Interviewer: The target is a peptidyl-prolyl cis-trans isomerase from Gammaproteobacteria: MDQQKIGPRSRVTFHFSLATTDGTEIASTFGDSPTTVTLGDGSLNEGLEHALYGLTSGEEQTLTLTPSQAFGPRDEGKTRRLPRSDFPAGMELAEGLVIAFETPGGEEVAGIVLALEEEEVEIDFNHPLAGQEVVFRVRILDVGPPPDDATGE

The starting design is an 81-residue minibinder: SNFPERVELEFEGRLKDPEKRRRAERLRRSLERVKRRMEERGESPVDIQIMLFFIYRAYAGILPLDPGDEVTVRIRLVPAQ

Backbone model:
């Protein structure tokens, strides 16, 4: 059986899971339907796509990816300590609460409450997995050409 | 918007305490709003899945359930349709 190796723009059907190194499972398709992506279409971040390169149908792999291989380093400039007075009176603040903020460029961004202190609120605007190692488990079910190459077949 | 997958958010609960019901409803609306905004920005379904998971995890840690409460939250990648 001629099996294609995963490369740029491969259409891949697979199961995957993402977990932190402490074993917390963040996302998983195992036990549900597999996902199908065309590499380069933006469905997966680039580091996760590169971890798939070279695999063929039927292969399974578990890798621990560094931040540079996964979701990048934390940017401490994206963590802010804001006085509680910056928040509307009566707003219930809690760890994990998502608050919309406007950047200087006018873009609306979400920030996640990291900590509540007596006079300040710590807000994180980083990607939730920035700076973390992630465990990326995959089971490859099918590898095919990109959909545009399949036109007219 | 043209990804082959999308994030499906399922949030169902039977909560006896009216205050908990109100807080759960605010969380549901927040999760849906974040999902919509990330979709509007063209962010990937995997990134949306991750963001919603962490928001829910952090919120769940401050809303403990009583005996008899039932909450089901599923955040899944499903085929686009």
């Amino acid at each position: 059986m001629d099996q294609q190796k995963i490369g740029p723009r491969s259409r891949v059907t697979f199961h995957f899971s993402l977990a932190t190194t402490d074993g917390t499972e963040i996302a998983s398709t195992f036990g549900d339907s597999p996902t199908t992506v065309t590499l380069g279409d933006g469905s997966l971040n680039e580091g996760l796509e590169h971890a798939l390169y070279g695999l063929t149908s039927g292969e399974e792999q578990t890798l621990t990816l560094t931040p540079s291989q996964a979701f990048g380093p934390r940017d401490e400039g994206k963590t802010r300590r804001l006085p509680r007075s910056d928040f509307p009176a009566g707003m219930e603040l809690a760890e994990g609460l998502v608050i919309a903020f406007e950047t200087p460029g006018g873009e609306e961004v979400a920030g996640i409450v990291l900590a509540l202190e007596e006079e300040e609120v710590e807000i994180d605007f980083n990607h939730p997995l920035a700076g973390q190692e992630v465990v990326f488990r995959v089971r490859i079910l099918d590898v095919g050409p990109p959909p545009d190459d399949a036109t007219g077949e | 918007s043209n990804f082959p997958e999308r994030v499906e958010l399922e949030f169902e609960g039977r909560l006896k305490d009216p205050e908990k019901r109100r807080r759960a409803e605010r969380l549901r609306r927040s999760l849906e709003r974040v999902k919509r905004r990330m979709e509007e920005r063209g962010e990937s379904p995997v990134d949306i899945q991750i963001m919603l998971f962490f928001i829910y995890r952090a919120y769940a840690g401050i809303l403990p359930l009583d005996p008899g409460d039932e909450v089901t939250v599923r955040i899944r990648l499903v085929p686009a349709q």

What is the site like?

Designer: It is mostly strands and loops, with nonpolar target residues such as Phe16, Ile26, Val37 and Leu129 among acidic ones such as Asp32 and Glu108. Every structure and binding verdict here is computed, not measured. The start, our working design for now, has no reliable pose on the target.

Interviewer: The first step makes I55W and R57T in the binder's second helix, with no known contacts to lose. Gain or loss?

Designer: A predicted loss. The variant has no reliable pose either, so contacts cannot explain it.

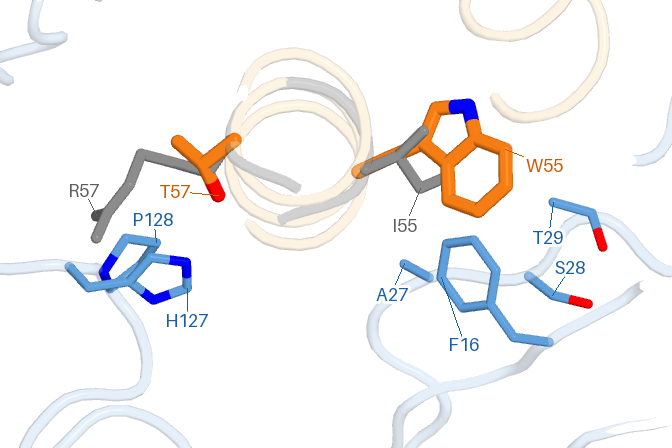
I55W and R57T near target Phe16, Ala27 and His127, with old side chains gray, new ones orange and target residues blue. The close-ups each come from a single predicted structure, whose polar contacts are dashed; the text goes by what most predictions agree on, which may be fewer bonds.

Interviewer: Are E19F and R37E, in the first helix and also without known contacts, an upgrade?

Designer: No, a predicted downgrade, still with no settled pose. The pair removes one charge and reverses another, and their effects cannot be separated.

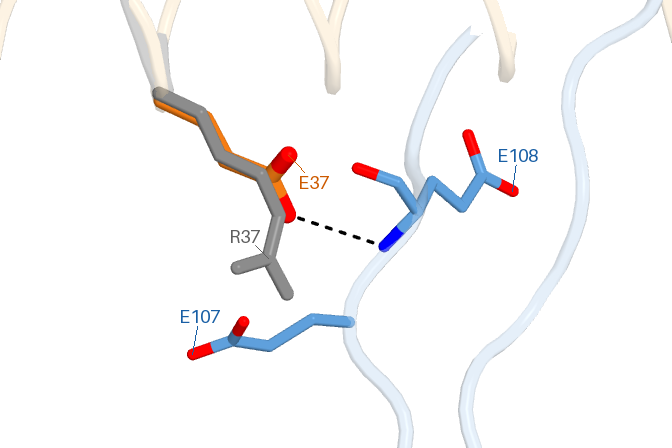
R37E near target Glu107 and Glu108.

Interviewer: Next come R22N in the first helix and V46L in the second, again with no known contacts. Are they likely to hurt?

Designer: No, they should help, and both enter the working design. A pose emerges with Leu46 against target Phe16, while Asn22 holds no consistent contact. Leucine's longer reach may suit that aromatic ring, though neither mutation appears alone.

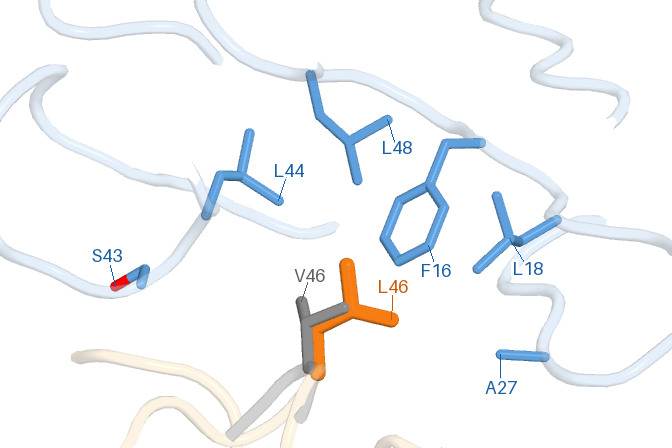
V46L with target Phe16, Leu18 and Leu44.

Interviewer: Binder Arg41, in the first helix, grazes target Glu108. Is R41E a gain or a loss?

Designer: Seemingly a wash in the prediction, so Arg41 stays. Glu41 makes no lasting contact, which suggests this position is peripheral.

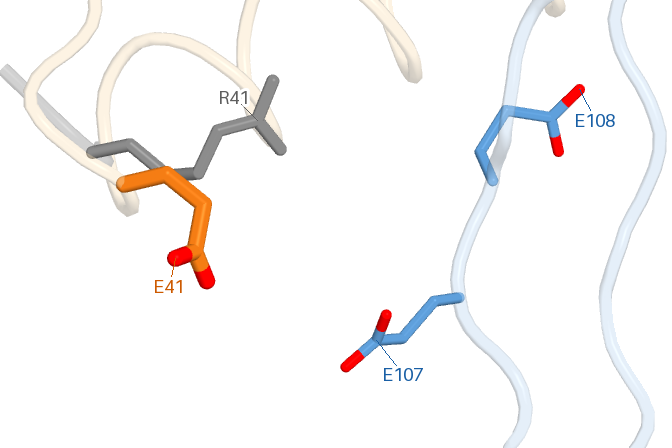
R41E near target Glu107 and Glu108.

Interviewer: In the second helix, Phe54 rests on target Ile26, Pro128 and Leu129, and Arg57 brushes target Asp22 and Thr24. Is F54Y with R57I an upgrade?

Designer: No, a large predicted downgrade, with no dependable pose. Tyrosine may bury a hydroxyl in a greasy patch, and isoleucine removes a positive charge near an aspartate. Either could matter.

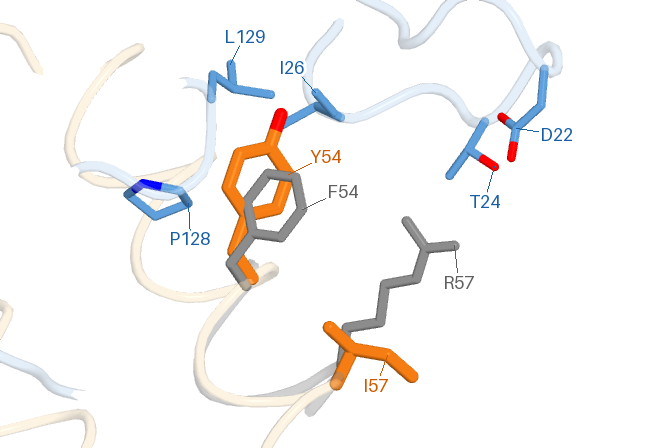
F54Y and R57I with target Asp22, Thr24, Ile26, Pro128 and Leu129.

Interviewer: Binder Ser1 lightly meets target Arg11, and Tyr59 in the second helix has no regular partner. Would S1D with Y59S hurt?

Designer: Yes, the model says so, and the pose becomes uncertain. The contacts don't explain it, since an acid near arginine looks reasonable. Perhaps Tyr59 supports the binder's own fold.

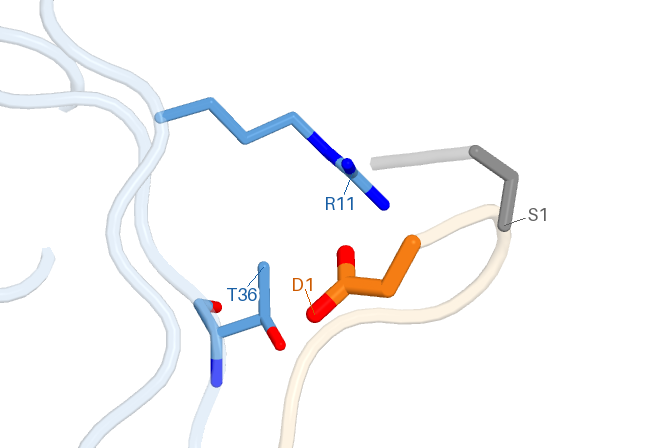
S1D near target Arg11 and Thr36.

Interviewer: Back to Phe54, on target Ile26, Pro128 and Leu129. Is F54Q alone a gain or a loss?

Designer: A large predicted loss, leaving no trustworthy pose. This isolates the position. A polar, flexible amide is probably a poor substitute for a broad ring against three nonpolar side chains.

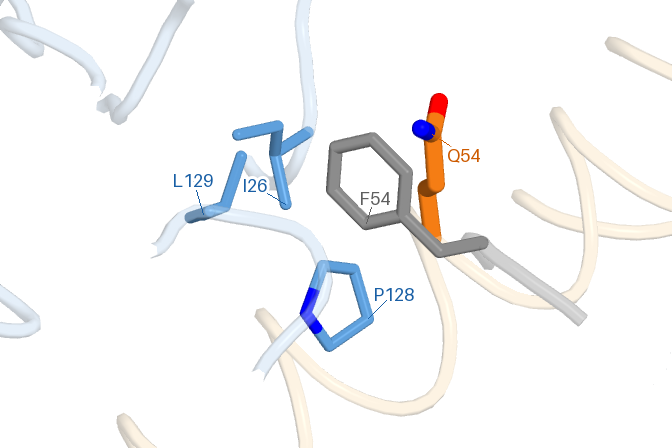
F54Q with target Ile26, Pro128 and Leu129.

Interviewer: Ala58, one helical turn along, just reaches target Gly96 and Val98. Is A58E an upgrade?

Designer: More of a sidegrade, as modelled, so alanine stays. Glu58 lies against target Gly96, perhaps with its charge pointing toward water.

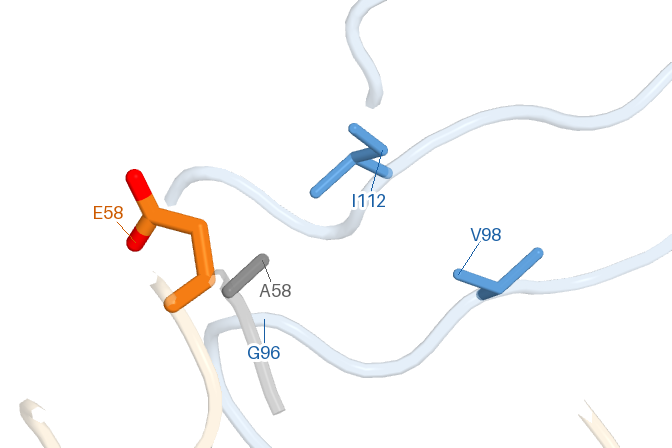
A58E with target Gly96 and Val98.

Interviewer: Ile50, in the second helix, nestles among target Leu18, Ile26, Phe71, His127 and Leu129. Leu77, on the binder's second strand, leans on target Phe16. Do I50F and L77Y hurt?

Designer: Yes, badly, in the prediction, and no clear pose survives. Both add aromatic bulk. Ile50 is so surrounded that a ring may not fit, but Tyr77 could also be responsible.

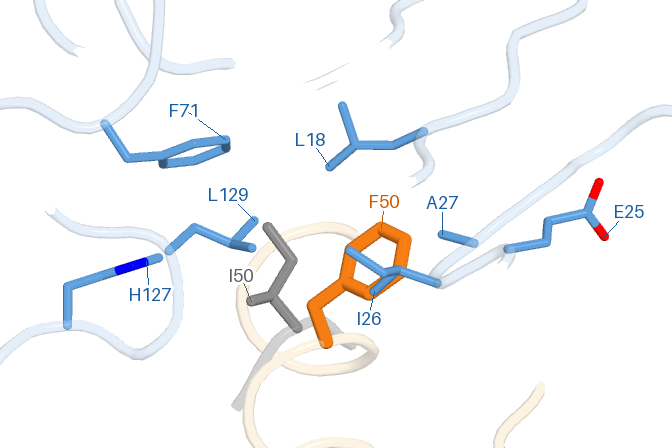
I50F among target Leu18, Ile26, Phe71, His127 and Leu129.

Interviewer: What about F54T, replacing that ring on target Ile26, Pro128 and Leu129? Gain or loss?

Designer: A computed loss, again without a firm pose. Threonine is short and partly polar. Every replacement here adds polarity, so the patch seems to prefer a large, wholly nonpolar partner.

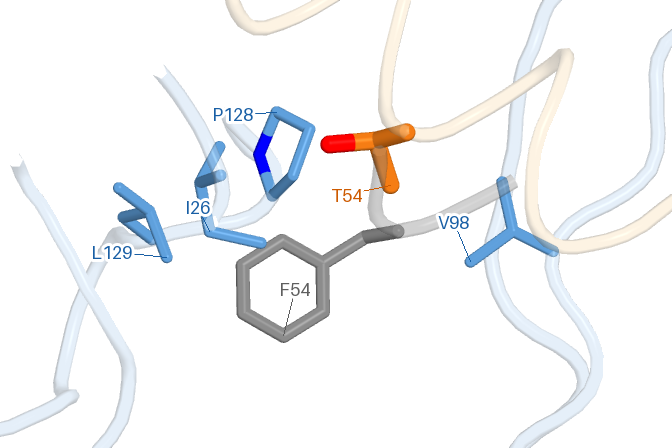
F54T with target Ile26, Pro128 and Leu129.

Interviewer: Val34, in the first helix, skims target Ala100 and Glu108, while Ala58 skims target Gly96 and Val98. Is V34N with A58V an upgrade?

Designer: No, a steep predicted downgrade with no reliable pose. Position 58 tolerates glutamate, so size alone is an unlikely cause. Valine's branching near the backbone might crowd it, or Asn34 might weaken the first helix.

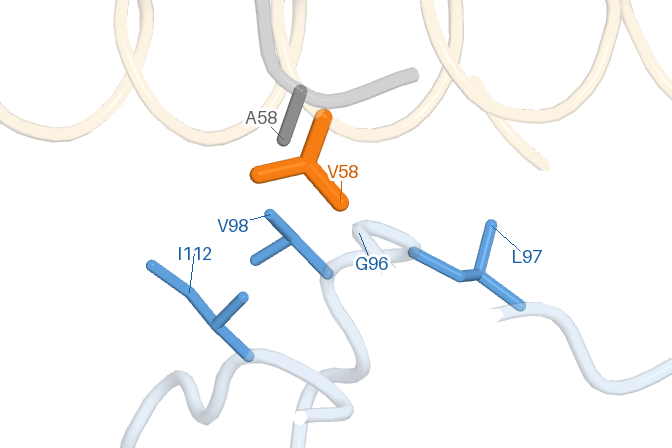
A58V with target Gly96, Leu97 and Val98.

Interviewer: Arg41 grazes target Glu108, and Phe53 in the second helix covers target Thr24 and Ile26. Are R41N and F53H likely to hurt?

Designer: Yes, they are expected to, and the pose is no longer clear. Since position 41 tolerates a charge reversal, I suspect His53, a smaller, more polar cover for target Ile26. That remains an inference.

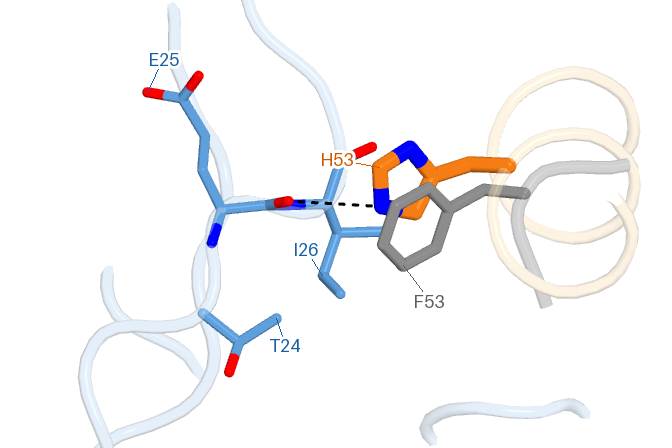
F53H with target Thr24, Glu25 and Ile26.

Interviewer: Leu46 sits on target Phe16, and its neighbor Asp47 lightly touches target Phe71 and His127. Is L46E with D47E a gain or a loss?

Designer: A heavy predicted loss, with no settled pose. L46E puts a charge where leucine met an aromatic ring, while D47E only lengthens an acid. The first seems the likelier cause.

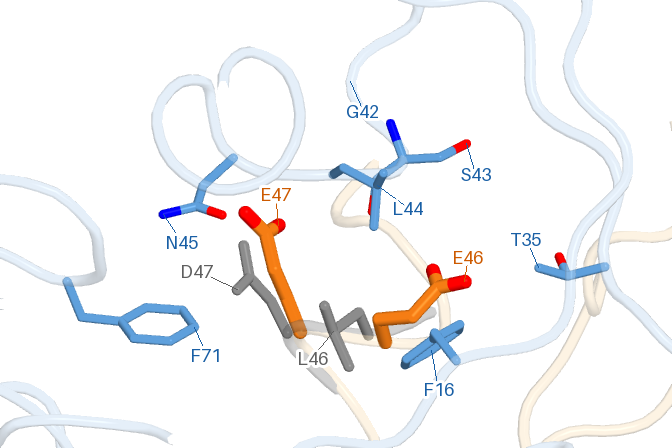
L46E and D47E near target Phe16, Leu44 and Phe71.

Interviewer: Arg26, in the binder's first helix, has no consistent target partner. Is R26P an upgrade?

Designer: No, a modelled downgrade, and the pose turns uncertain. Proline lacks the backbone hydrogen a helix needs, so it probably distorts the binder itself.

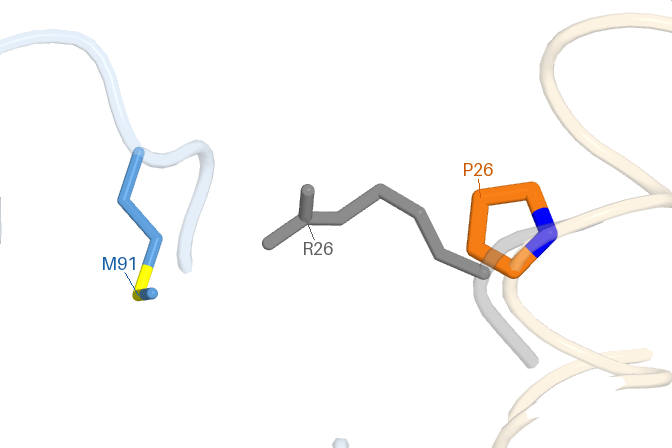
R26P near target Met91.

Interviewer: Glu5, on the binder's first strand, hydrogen-bonds to target Thr35. Would E5F hurt?

Designer: No, it should help greatly, and it joins the working design. Phe5 settles on target Val37 and Ser43. Binder Phe3 also gains contact with target Gly42, and binder Pro4 with target Thr36 and Val37. Burying a ring seems worth more than that hydrogen bond, and may anchor the whole N-terminal segment.

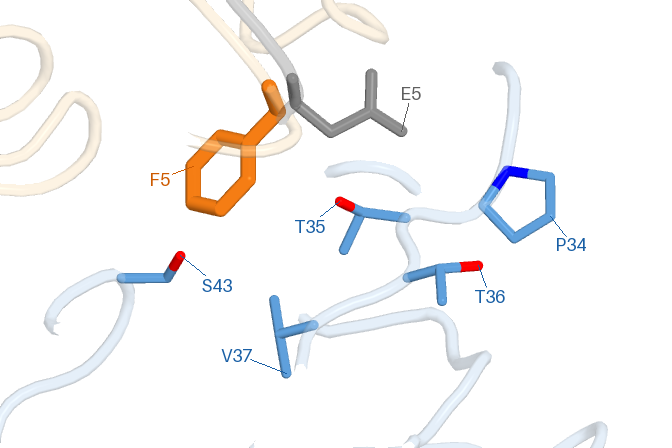
E5F with target Thr35, Val37 and Ser43.

Interviewer: In the second helix, Gln49 hydrogen-bonds to the backbone of target Ile26 and touches target Ala27. Ala58 now rests on target Leu97. Is Q49W with A58I a gain or a loss?

Designer: A large predicted loss. Trp49 spreads over target Phe16, Ala27, Ser28 and Thr29 without that hydrogen bond, and Ile58 meets target Gly96. The pose shifts, pulling binder Phe3 off target Gly42 and Ser43, and binder Pro4 off target Thr36. Added bulk apparently costs contacts elsewhere.

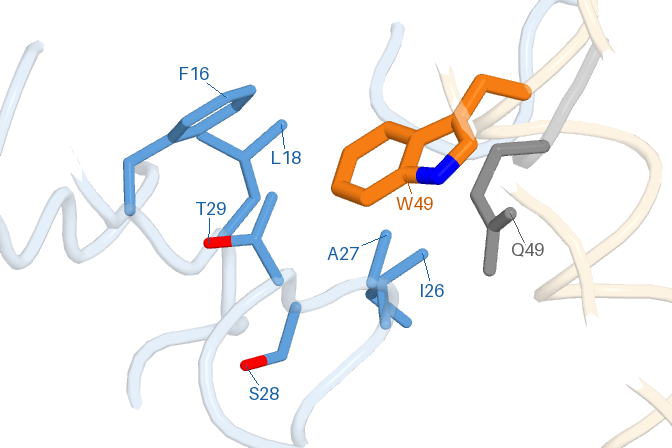
Q49W with target Phe16, Ile26, Ala27, Ser28 and Thr29.

Interviewer: Phe5 lies on target Val37 and Ser43, and Ile50 sits among target Leu18, Ile26, Phe71, His127, Pro128 and Leu129. Is F5Y with I50R an upgrade?

Designer: No, a severe computed downgrade, without a dependable pose. Arginine probably brings too much length and charge into that largely nonpolar pocket. Tyr5's share is unknown.

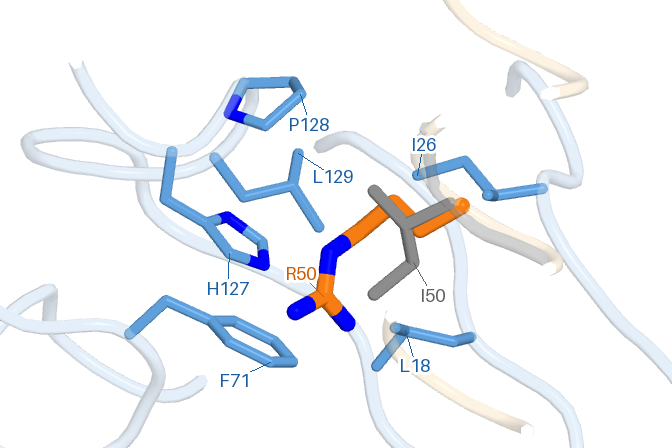
I50R among target Leu18, Ile26, Phe71, His127, Pro128 and Leu129.

Interviewer: Asp47 now hydrogen-bonds to target His127, and Gly61 in the same helix has no steady partner. Do D47E and G61R hurt?

Designer: No, they are predicted to help, and the working design takes both. Glu47 keeps the bond and Arg61 finds no regular partner, so the contacts don't explain the gain. Both new residues favor helices more than the old ones, which may contribute. This also strengthens the suspicion of L46E earlier.

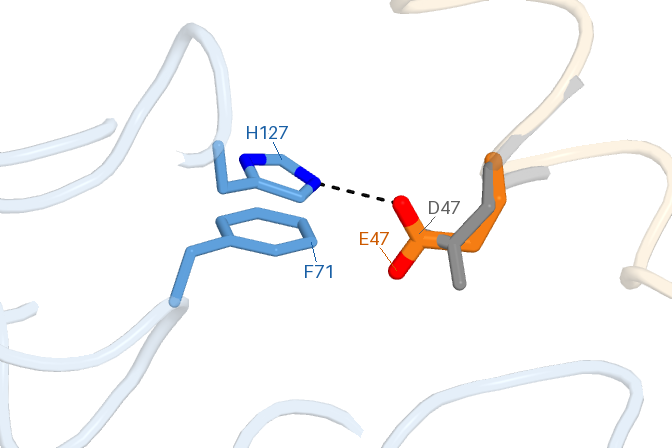
D47E with target Phe71 and His127.

Interviewer: Binder Phe3, in the N-terminal loop, lies on target Gly42 and Ser43. Ser30, in the first helix, has no stable contact. Is F3Y with S30D a gain or a loss?

Designer: Neither, by prediction, so neither is kept. Tyr3 holds the same contacts, perhaps with its hydroxyl exposed, and Asp30 engages nothing consistently.

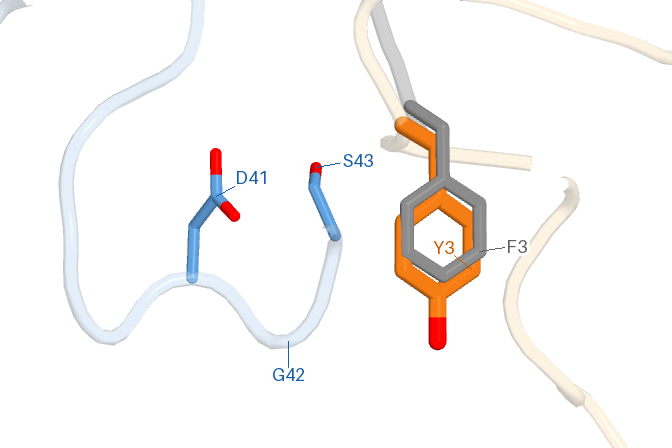
F3Y with target Asp41, Gly42 and Ser43.

Interviewer: Which design comes out best?

Designer: The one carrying E5F, R22N, V46L, D47E and G61R, with a confidently modelled interface and far better predicted binding than the start: SNFPFRVELEFEGRLKDPEKRNRAERLRRSLERVKRRMEERGESPLEIQIMLFFIYRAYARILPLDPGDEVTVRIRLVPAQ

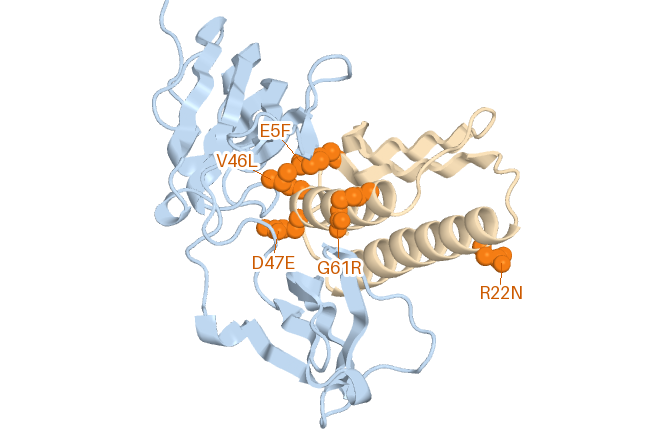
The final complex, with the target pale blue, the binder pale orange and side chains that differ from the start as orange spheres.

Interviewer: What does this target want from a binder?

Designer: The predictions favor a nonpolar face on the second helix: Ile50 in the pocket around target Leu18, Phe71 and Leu129, Phe53 over target Ile26, and Phe54 on target Ile26, Pro128 and Leu129. They favor a second anchor, Phe5 on target Val37 and Ser43, supported by Pro4 and an aromatic residue at 3. Binder Leu77 covers target Phe16. Leucine at 46 comes with a gain, although it has no steady contact in the final model.

Polar residues border this core. Binder Gln49 bonds to the backbone of target Ile26, and binder Glu47 to target His127. The binder's arginines form salt bridges: Arg23 and Arg26 with target Glu92, Arg33 and Arg37 with target Glu108, and Arg76 with target Asp32.

The predictions argue against polar residues at 54 and proline in the first helix. Less certainly, because those mutations come in pairs, they discourage charge at 46 or 50, histidine at 53, extra bulk at 49 or 50, and branched side chains at 58.